The target was a PPOX class F420-dependent oxidoreductase from Agromyces.

Target sequence: MADELSRIGAETYMLLTTFRKDGTPVSTPVWVADADGELLVWTERKTGKVKRIRRDGRVTIAPCSFRGKPRGAPVDAHARLLTDEGIGRTQAAIERKYGWLGRVLTRGAARLNGPESVIGIAITR

Starting minibinder sequence: SPPFSPASIRDFERLFLEFFRFQQELRDMAERYSKADVKRYATTNFPYFIDLAEKYGPDDPIFPQLRAFIAEKYKDFLDDLDDDDDDDD

Folding the sequences together gives this model.
């Protein structure tokens, strides 16, 4: 019953695994927030994980330590990149979960690198 | 009142600014130096920021979250250097 997405979204860090064209997994610890039945990830637009999701939304997720050590079996999921409206929704969700620190990091990144440097990712099963 | 002490906020701001300057340096280096040289510089210096954030320790919840943010940037940067996506070739 309790959605595995909700359980993972309650964790401080999530290990997001994306796949290269040859199937090689690449795992990255990320911040995550649960919003309206899906998980939202706020991240930099020009990164390998975003490029891989743009090509193929198949991912796995797991709770993890800040260094990316997983705390359980990976869960199969689907990731999609969000548009401008979705980016705002993602930022709001991160701010609700992480508070002041969320605002400082998201605004700091946007101020220093430009607002187009960030993107949201929505993850569902 | 703020969720963190003024001293913790000041240390966070100092570390964040120092880390941001380091990220800008890496981007500038990526335009001028070989991937091997940039990777060597990054693998030498990223752990410093993670260790520094960890040094401020578990007593202040602001720093564990900062460590995760730095760790994500580290992994992303290394991943970008080892780019295997044919779209870039």
């Amino acid at each position: 019953m309790a959605d595995e997405l909700s359980r993972i979204g309650a964790e401080t860090y999530m290990l997001l695994t994306t796949f290269r064209k040859d199937g090689t997994p690449v795992s990255t610890p990320v911040w995550v927030a649960d919003a309206d039945g899906e998980l939202l990830v706020w991240t930099e637009r020009k990164t390998g994980k975003v490029k891989r999701i743009r090509r193929d939304g198949r991912v796995t997720i797991a709770p993890c330590s800040f260094r990316g050590k997983p705390r359980g079996a990976p869960v199969d999921a689907h990731a999609r990149l969000l548009t401008d409206e979705g980016i705002g929704r993602t930022q709001a969700a991160i701010e609700r979960k992480y508070g002041w620190l969320g605002r400082v990091l998201t605004r700091g990144a946007a101020r220093l690198n430009g607002p187009e440097s960030v993107i949201g990712i929505a993850i569902t099963r | 009142s703020p969720p963190f002490s003024p001293a913790s906020i000041r240390d966070f701001e100092r570390l964040f600014l120092e880390f941001f300057r380091f990220q800008q340096e890496l981007r500038d280096m990526a335009e001028r130096y070989s991937k091997a040289d940039v990777k060597r510089y990054a693998t030498t210096n990223f752990p410093y920021f993670i260790d520094l954030a960890e040094k401020y320790g578990p007593d202040d919840p602001i720093f564990p979250q900062l460590r995760a943010f730095i760790a994500e940037k580290y992994k992303d940067f290394l991943d970008d250097l080892d780019d295997d996506d044919d779209d870039d070739d």

All structures and binding effects described here were predicted by computation, and none was measured.

## Candidate 1

Q65G, E72F, D76F and D88H gave a predicted loss against the starting design. Binder E72 and D76 had both formed salt bridges with target K49, and binder Q65 had rested against target W31, Y98 and L101. The candidate could not be placed reliably, so the cost of removing those interactions could only be inferred.

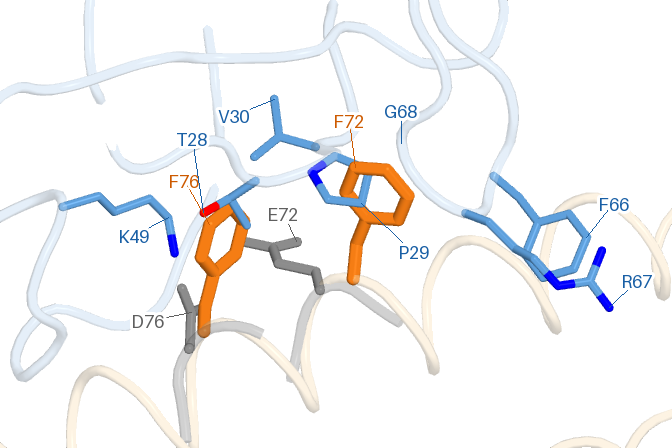
E72F and D76F overlaid on the earlier pose near target T28, V30 and K49, with old side chains gray, new ones orange and target residues blue. The close-ups each come from a single predicted structure, whose polar contacts are dashed; a bond that most other predictions lack is treated as absent in the text.

## Candidate 2

E72Y with D84E also produced a predicted loss against the start, with no dependable pose. Glutamate kept the charge that binder D84 had offered target R20, so the likelier problem was the bulky tyrosine, which replaced an acid bonded to target T43 and K49.

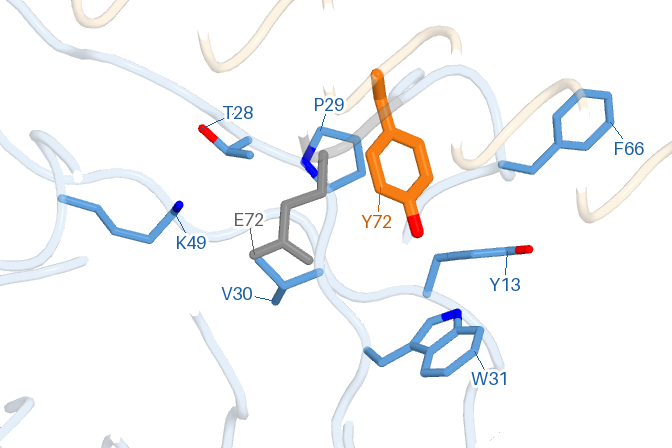
E72Y among target T28, P29, V30 and K49.

## Candidate 3

A predicted loss followed R27T and K73N. In the starting design, binder R27 hydrogen-bonded to target N113 and binder K73 paired with target E44. Shorter, neutral side chains may have failed to reach these partners, though the pose was too uncertain to tell.

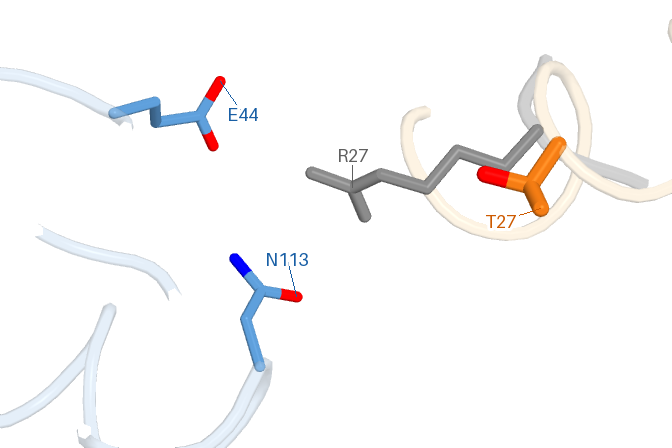
R27T overlaid on the earlier pose, beside target E44 and N113.

## Candidate 4

R27W and D76P brought a large predicted loss against the start, and no trustworthy placement. They removed the side chains that had bonded to target N113 and K49, respectively. Proline, which cannot donate a backbone hydrogen bond, may also have disrupted the binder's third helix.

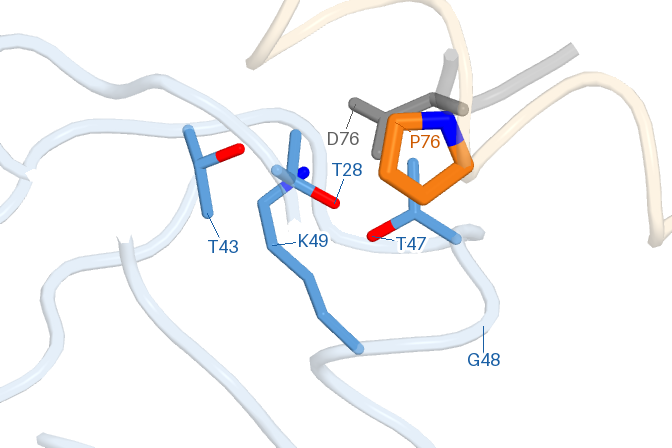
D76P overlaid on the earlier pose, near target T47, G48 and K49.

## Candidate 5

E13I, L17F, P64D and A71I gave a predicted gain, and all were carried forward. Binder A71 had touched only target F66, whereas isoleucine also reached target P29 and R67, plausibly filling spare room with nonpolar surface. Binder D64 kept the backbone hydrogen bond to target Y13, binder F17 grazed target L112, and binder I13 made no lasting contact. No single change could be credited.

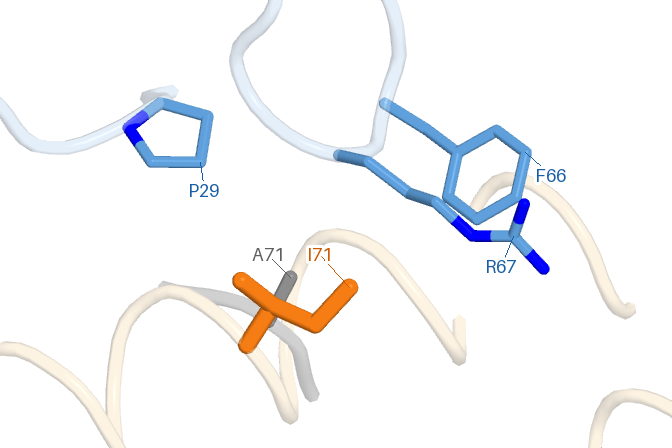
A71I beside target P29, F66 and R67.

## Candidate 6

F20Y and D83N left predicted binding about level with the best design so far, candidate 5, and were not kept. The tyrosine stayed against target L112 but no longer met N113. Binder N83 gave up salt bridges to target K51 and R52, while binder D85 and D87 picked up target R52 and R55, suggesting that the acidic tail could compensate by rearranging.

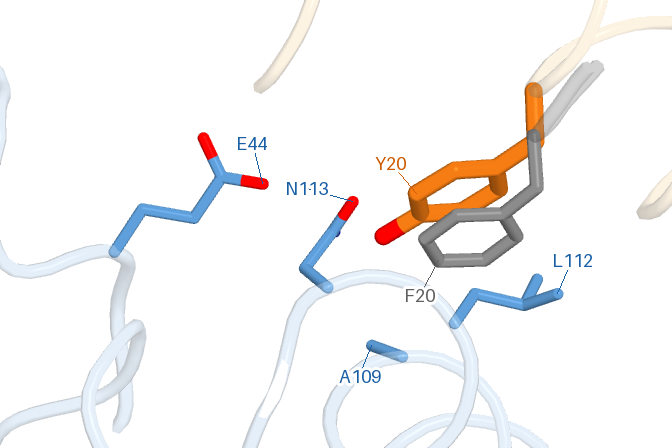
F20Y near target A109, L112 and N113.

## Candidate 7

With L66I and D76T, the result was a large predicted loss. Binder L66 had only brushed target L105, while binder D76 had met target T47 and paired with K49. No reliable pose emerged. The missing charge was one possible cause, and placing beta-branched residues in a helix was another.

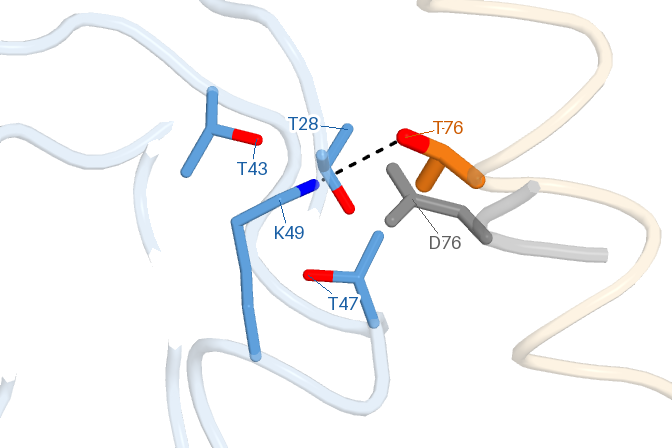
D76T near target T43, T47 and K49.

## Candidate 8

E25K and Q65P produced a large predicted gain, making this the best design so far. Binder P65 retained glutamine's contacts with target W31 and Y98 and added L101 and L105, although backbone hydrogen bonds from binder positions 64 and 65 to target Y13 disappeared. Its nonpolar ring probably suited this hydrophobic patch, and proline is often tolerated near the start of a helix. Binder K25 had no stable target contact, but an indirect contribution could not be excluded.

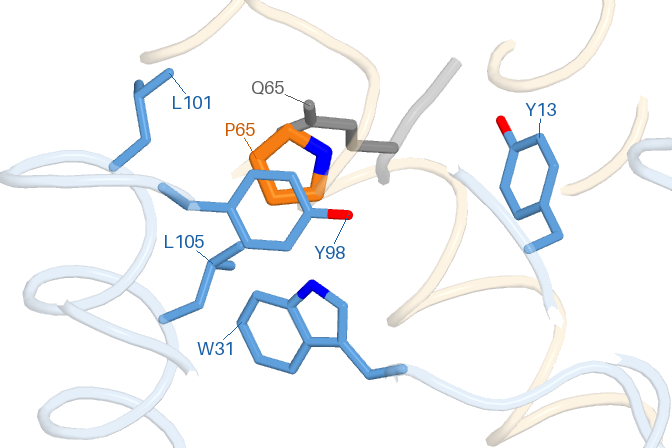
Q65P among target Y13, W31, Y98, L101 and L105.

## Candidate 9

Predicted binding was essentially unchanged from candidate 8 after F16M, I71M, E72N and K75H, which were set aside. Both methionines preserved their predecessors' contacts, and binder H75 kept target P29 but not T28. Binder N72 exchanged its interactions with target V30, T43 and K49 for a hydrogen bond to the backbone of target P29, suggesting that the charge here was dispensable.

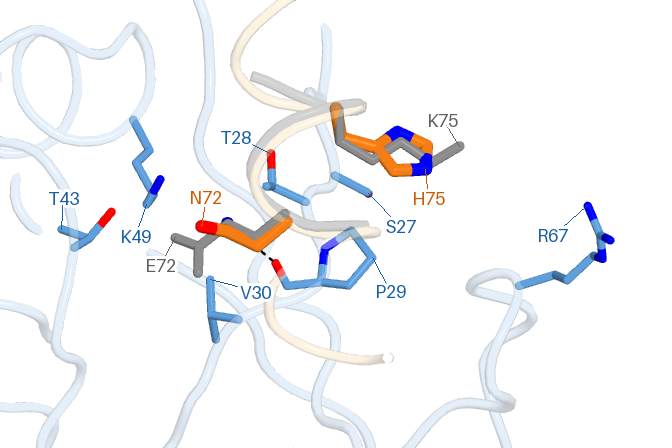
E72N and K75H near target T28, P29, T43 and K49.

## Candidate 10

I62M, F63Y, D64E and F69Y led to a predicted loss. The ring at binder position 69 shifted from target L105 and A109 to W31 and W42, and hydrogen bonds from binder R27 and R67 to target L112 and Y13, respectively, vanished. Those losses may have outweighed the new backbone bond between binder E64 and target Y13.

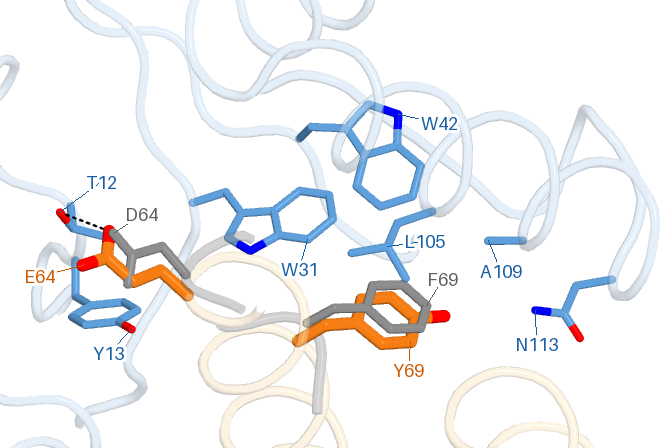
F69Y and D64E with target Y13, W31, W42, L105 and A109.

## Candidate 11

E72S and K75I yielded a predicted gain over candidate 8 and were carried forward. Binder S72 hydrogen-bonded to the backbone of target P29, replacing glutamate's links to target V30, T43 and K49. Binder I75 lay against target T28 and let go of P29. A small polar residue and a nonpolar neighbor may have fitted this strand well, but asparagine had made the same bond in candidate 9, so that bond alone did not explain the gain.

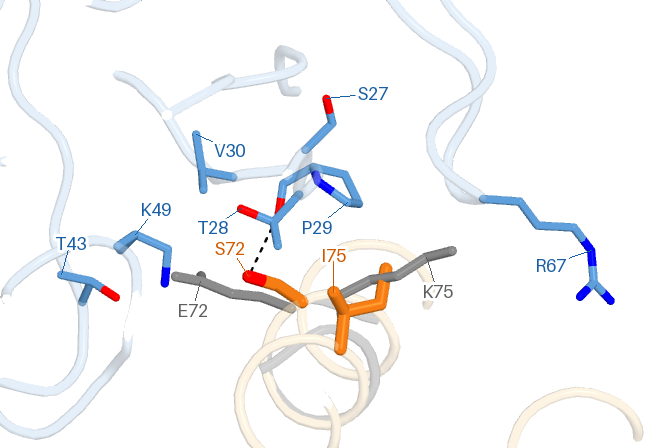
E72S and K75I near target T28, P29, V30 and K49.

## Candidate 12

A68V, S72M, D79W and D84Q caused a large predicted loss against the best design so far, now candidate 11. Binder V68 and M72 touched more of the target, including V30, but the hydrogen bond to target P29 was gone. Binder W79 traded salt bridges with target R20 and R52 for contact with V26. Extra nonpolar bulk seemed a poor substitute for these polar interactions.

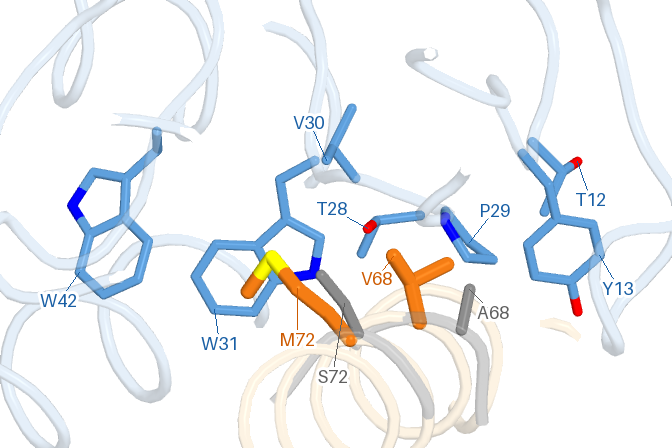
A68V and S72M among target Y13, P29, V30, W31 and W42.

## Candidate 13

A large predicted loss came with R27Q and E54Y. Binder Q27 still hydrogen-bonded to target N113, and binder Y54 still leaned on target F66, but the salt bridge to target R67 was lost. That was the most visible explanation, although neither change was tested alone.

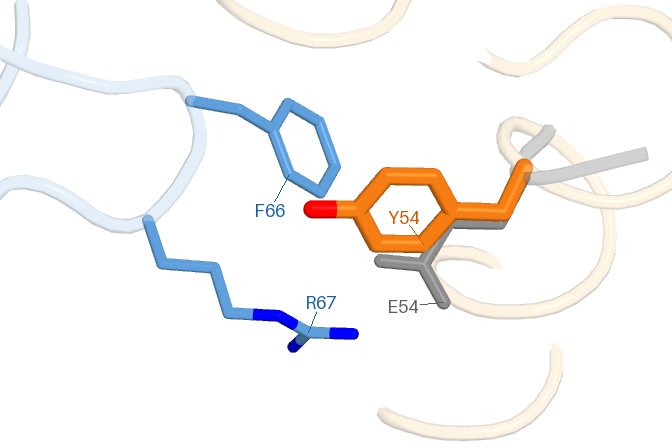
E54Y beside target F66 and R67.

## Candidate 14

F4A and F16N resulted in a large predicted loss. Binder F16 had sat against target V104 and L105, which the smaller, polar asparagine scarcely reached. Alanine lost a marginal contact with target W100, as binder F12 and I62 also left that residue. Poorer coverage of this hydrophobic target helix was a likely cause.

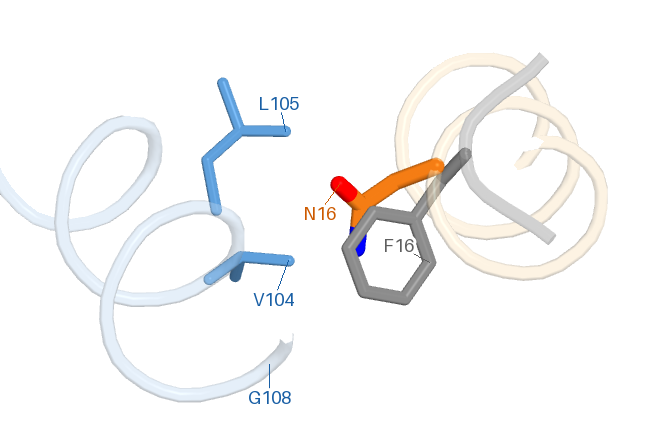
F16N near target V104, L105 and G108.

## Candidate 15

For P61E with A68N, the predicted loss was large. Binder E61 lost a faint contact with target L101, while binder N68 added contact with target V30 and hydrogen bonds to W31. These additions did not explain the result. The larger residue may have displaced its neighbors, since binder D64 lost its hydrogen bond to target Y13 and binder I62 left target W100.

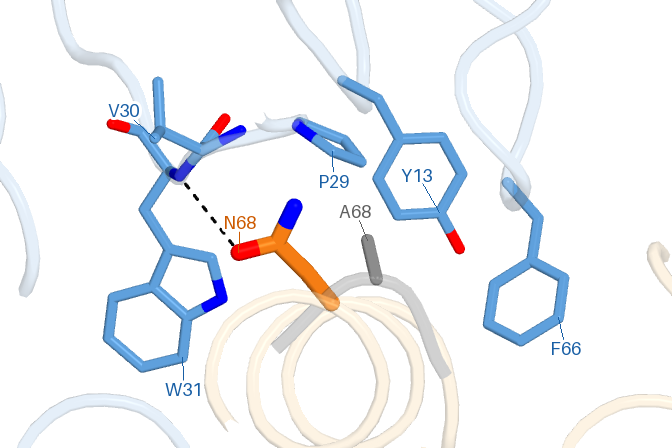
A68N among target Y13, V30, W31 and F66.

## Candidate 16

F69M and D87Q together gave a large predicted loss. Binder F69 had spanned target W31, W42 and L105, while methionine reached only W31, probably lacking the ring's breadth. In the binder's tail, Q87 lost both the contact with target K51 and the salt bridge to target R55, so either change could have mattered.

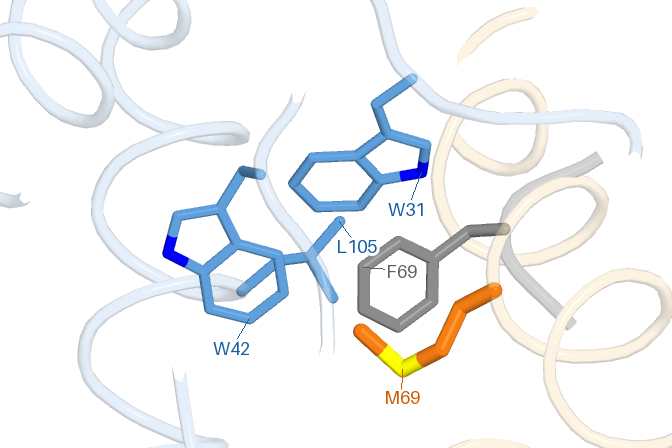
F69M beside target W31, W42 and L105.

## Candidate 17

E54Y, I71P, D82Q and D83Y showed a large predicted loss. Binder Y54 again lacked the salt bridge to target R67, and binder P71 kept target F66 but lost P29 and R67. A mid-helix proline may also have distorted the binder. Closer contact between binder Y83 and target R20 apparently did not compensate.

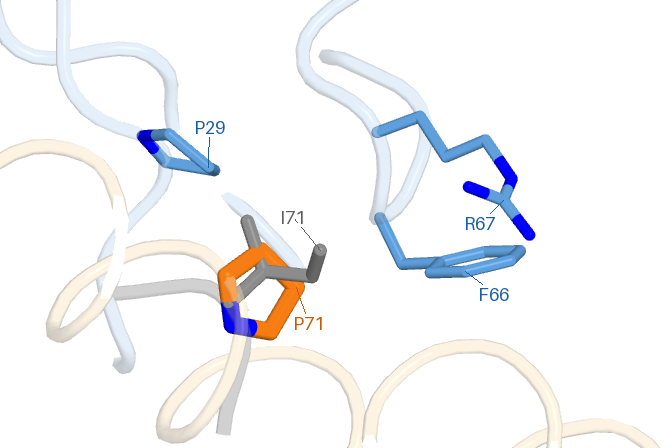
I71P beside target P29, F66 and R67.

## Candidate 18

Combining R27K, I62P, D64E and A68S led to a large predicted loss. Binder K27 and E64 lost hydrogen bonds to target N113 and Y13, respectively. Binder P62 left target W100 and only skimmed L101, and binder S68 lost target F66. With contacts thinning at every changed site, no single cause stood out.

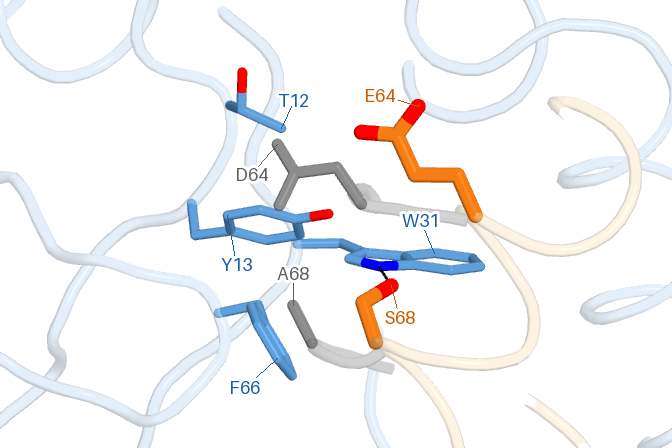
A68S and D64E near target T12, Y13, W31 and F66.

## Candidate 19

F16Y and D64E gave a predicted loss. Binder Y16 kept target L105 but lost V104, perhaps because its hydroxyl suited that nonpolar surface poorly. Binder E64 lay against target T12 and Y13 without the hydrogen bond that the shorter aspartate had made.

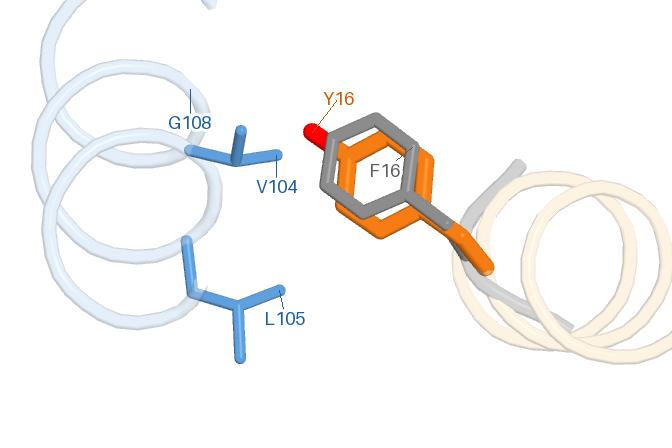
F16Y near target V104, L105 and G108.

## The overall best design

Candidate 11 was the best overall, with a large predicted gain over the start and a confidently modelled interface. It carried E13I, L17F, E25K, P64D, Q65P, A71I, E72S and K75I.

Final sequence: SPPFSPASIRDFIRLFFEFFRFQQKLRDMAERYSKADVKRYATTNFPYFIDLAEKYGPDDPIFDPLRAFIISKYIDFLDDLDDDDDDDD

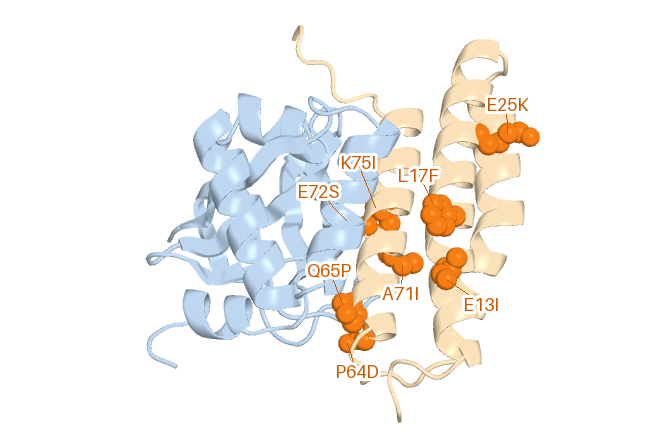
The final complex, with the target pale blue, the binder pale orange and side chains that differ from the start as orange spheres.

## What the predictions favored

Changes always came in groups, so preferences at single positions remained inferences. The predictions favored nonpolar coverage of the target helix from W100 to L112, supplied by binder F12, F16, F20, I62 and L66. Next to it, they favored proline at binder position 65 against target W31 and Y98, and phenylalanine at binder position 69 against target W31, W42 and L105. Along target Y13, T28, P29 and F66, the preferred binder residues were a small alanine at 68, isoleucines at 71 and 75, and a small hydrogen-bond donor at 72.

Around this core, the predictions favored complementary charges: binder E54 for target R67, binder K73 for target E44, binder D76 for target K49, and binder D79 and D87 for target R20, R52 and R55. Binder D64 and R27 supplied hydrogen bonds to target Y13 and N113, respectively.

The binder changes to avoid, judging by the predicted losses they accompanied, were replacing A68 or F69, adding polarity at 16, putting large hydrophobic side chains at 72, lengthening D64 to glutamate, and removing the acids at 54 or 76. Proline was favored at 65, but appeared only in large predicted losses at 62, 71 and 76.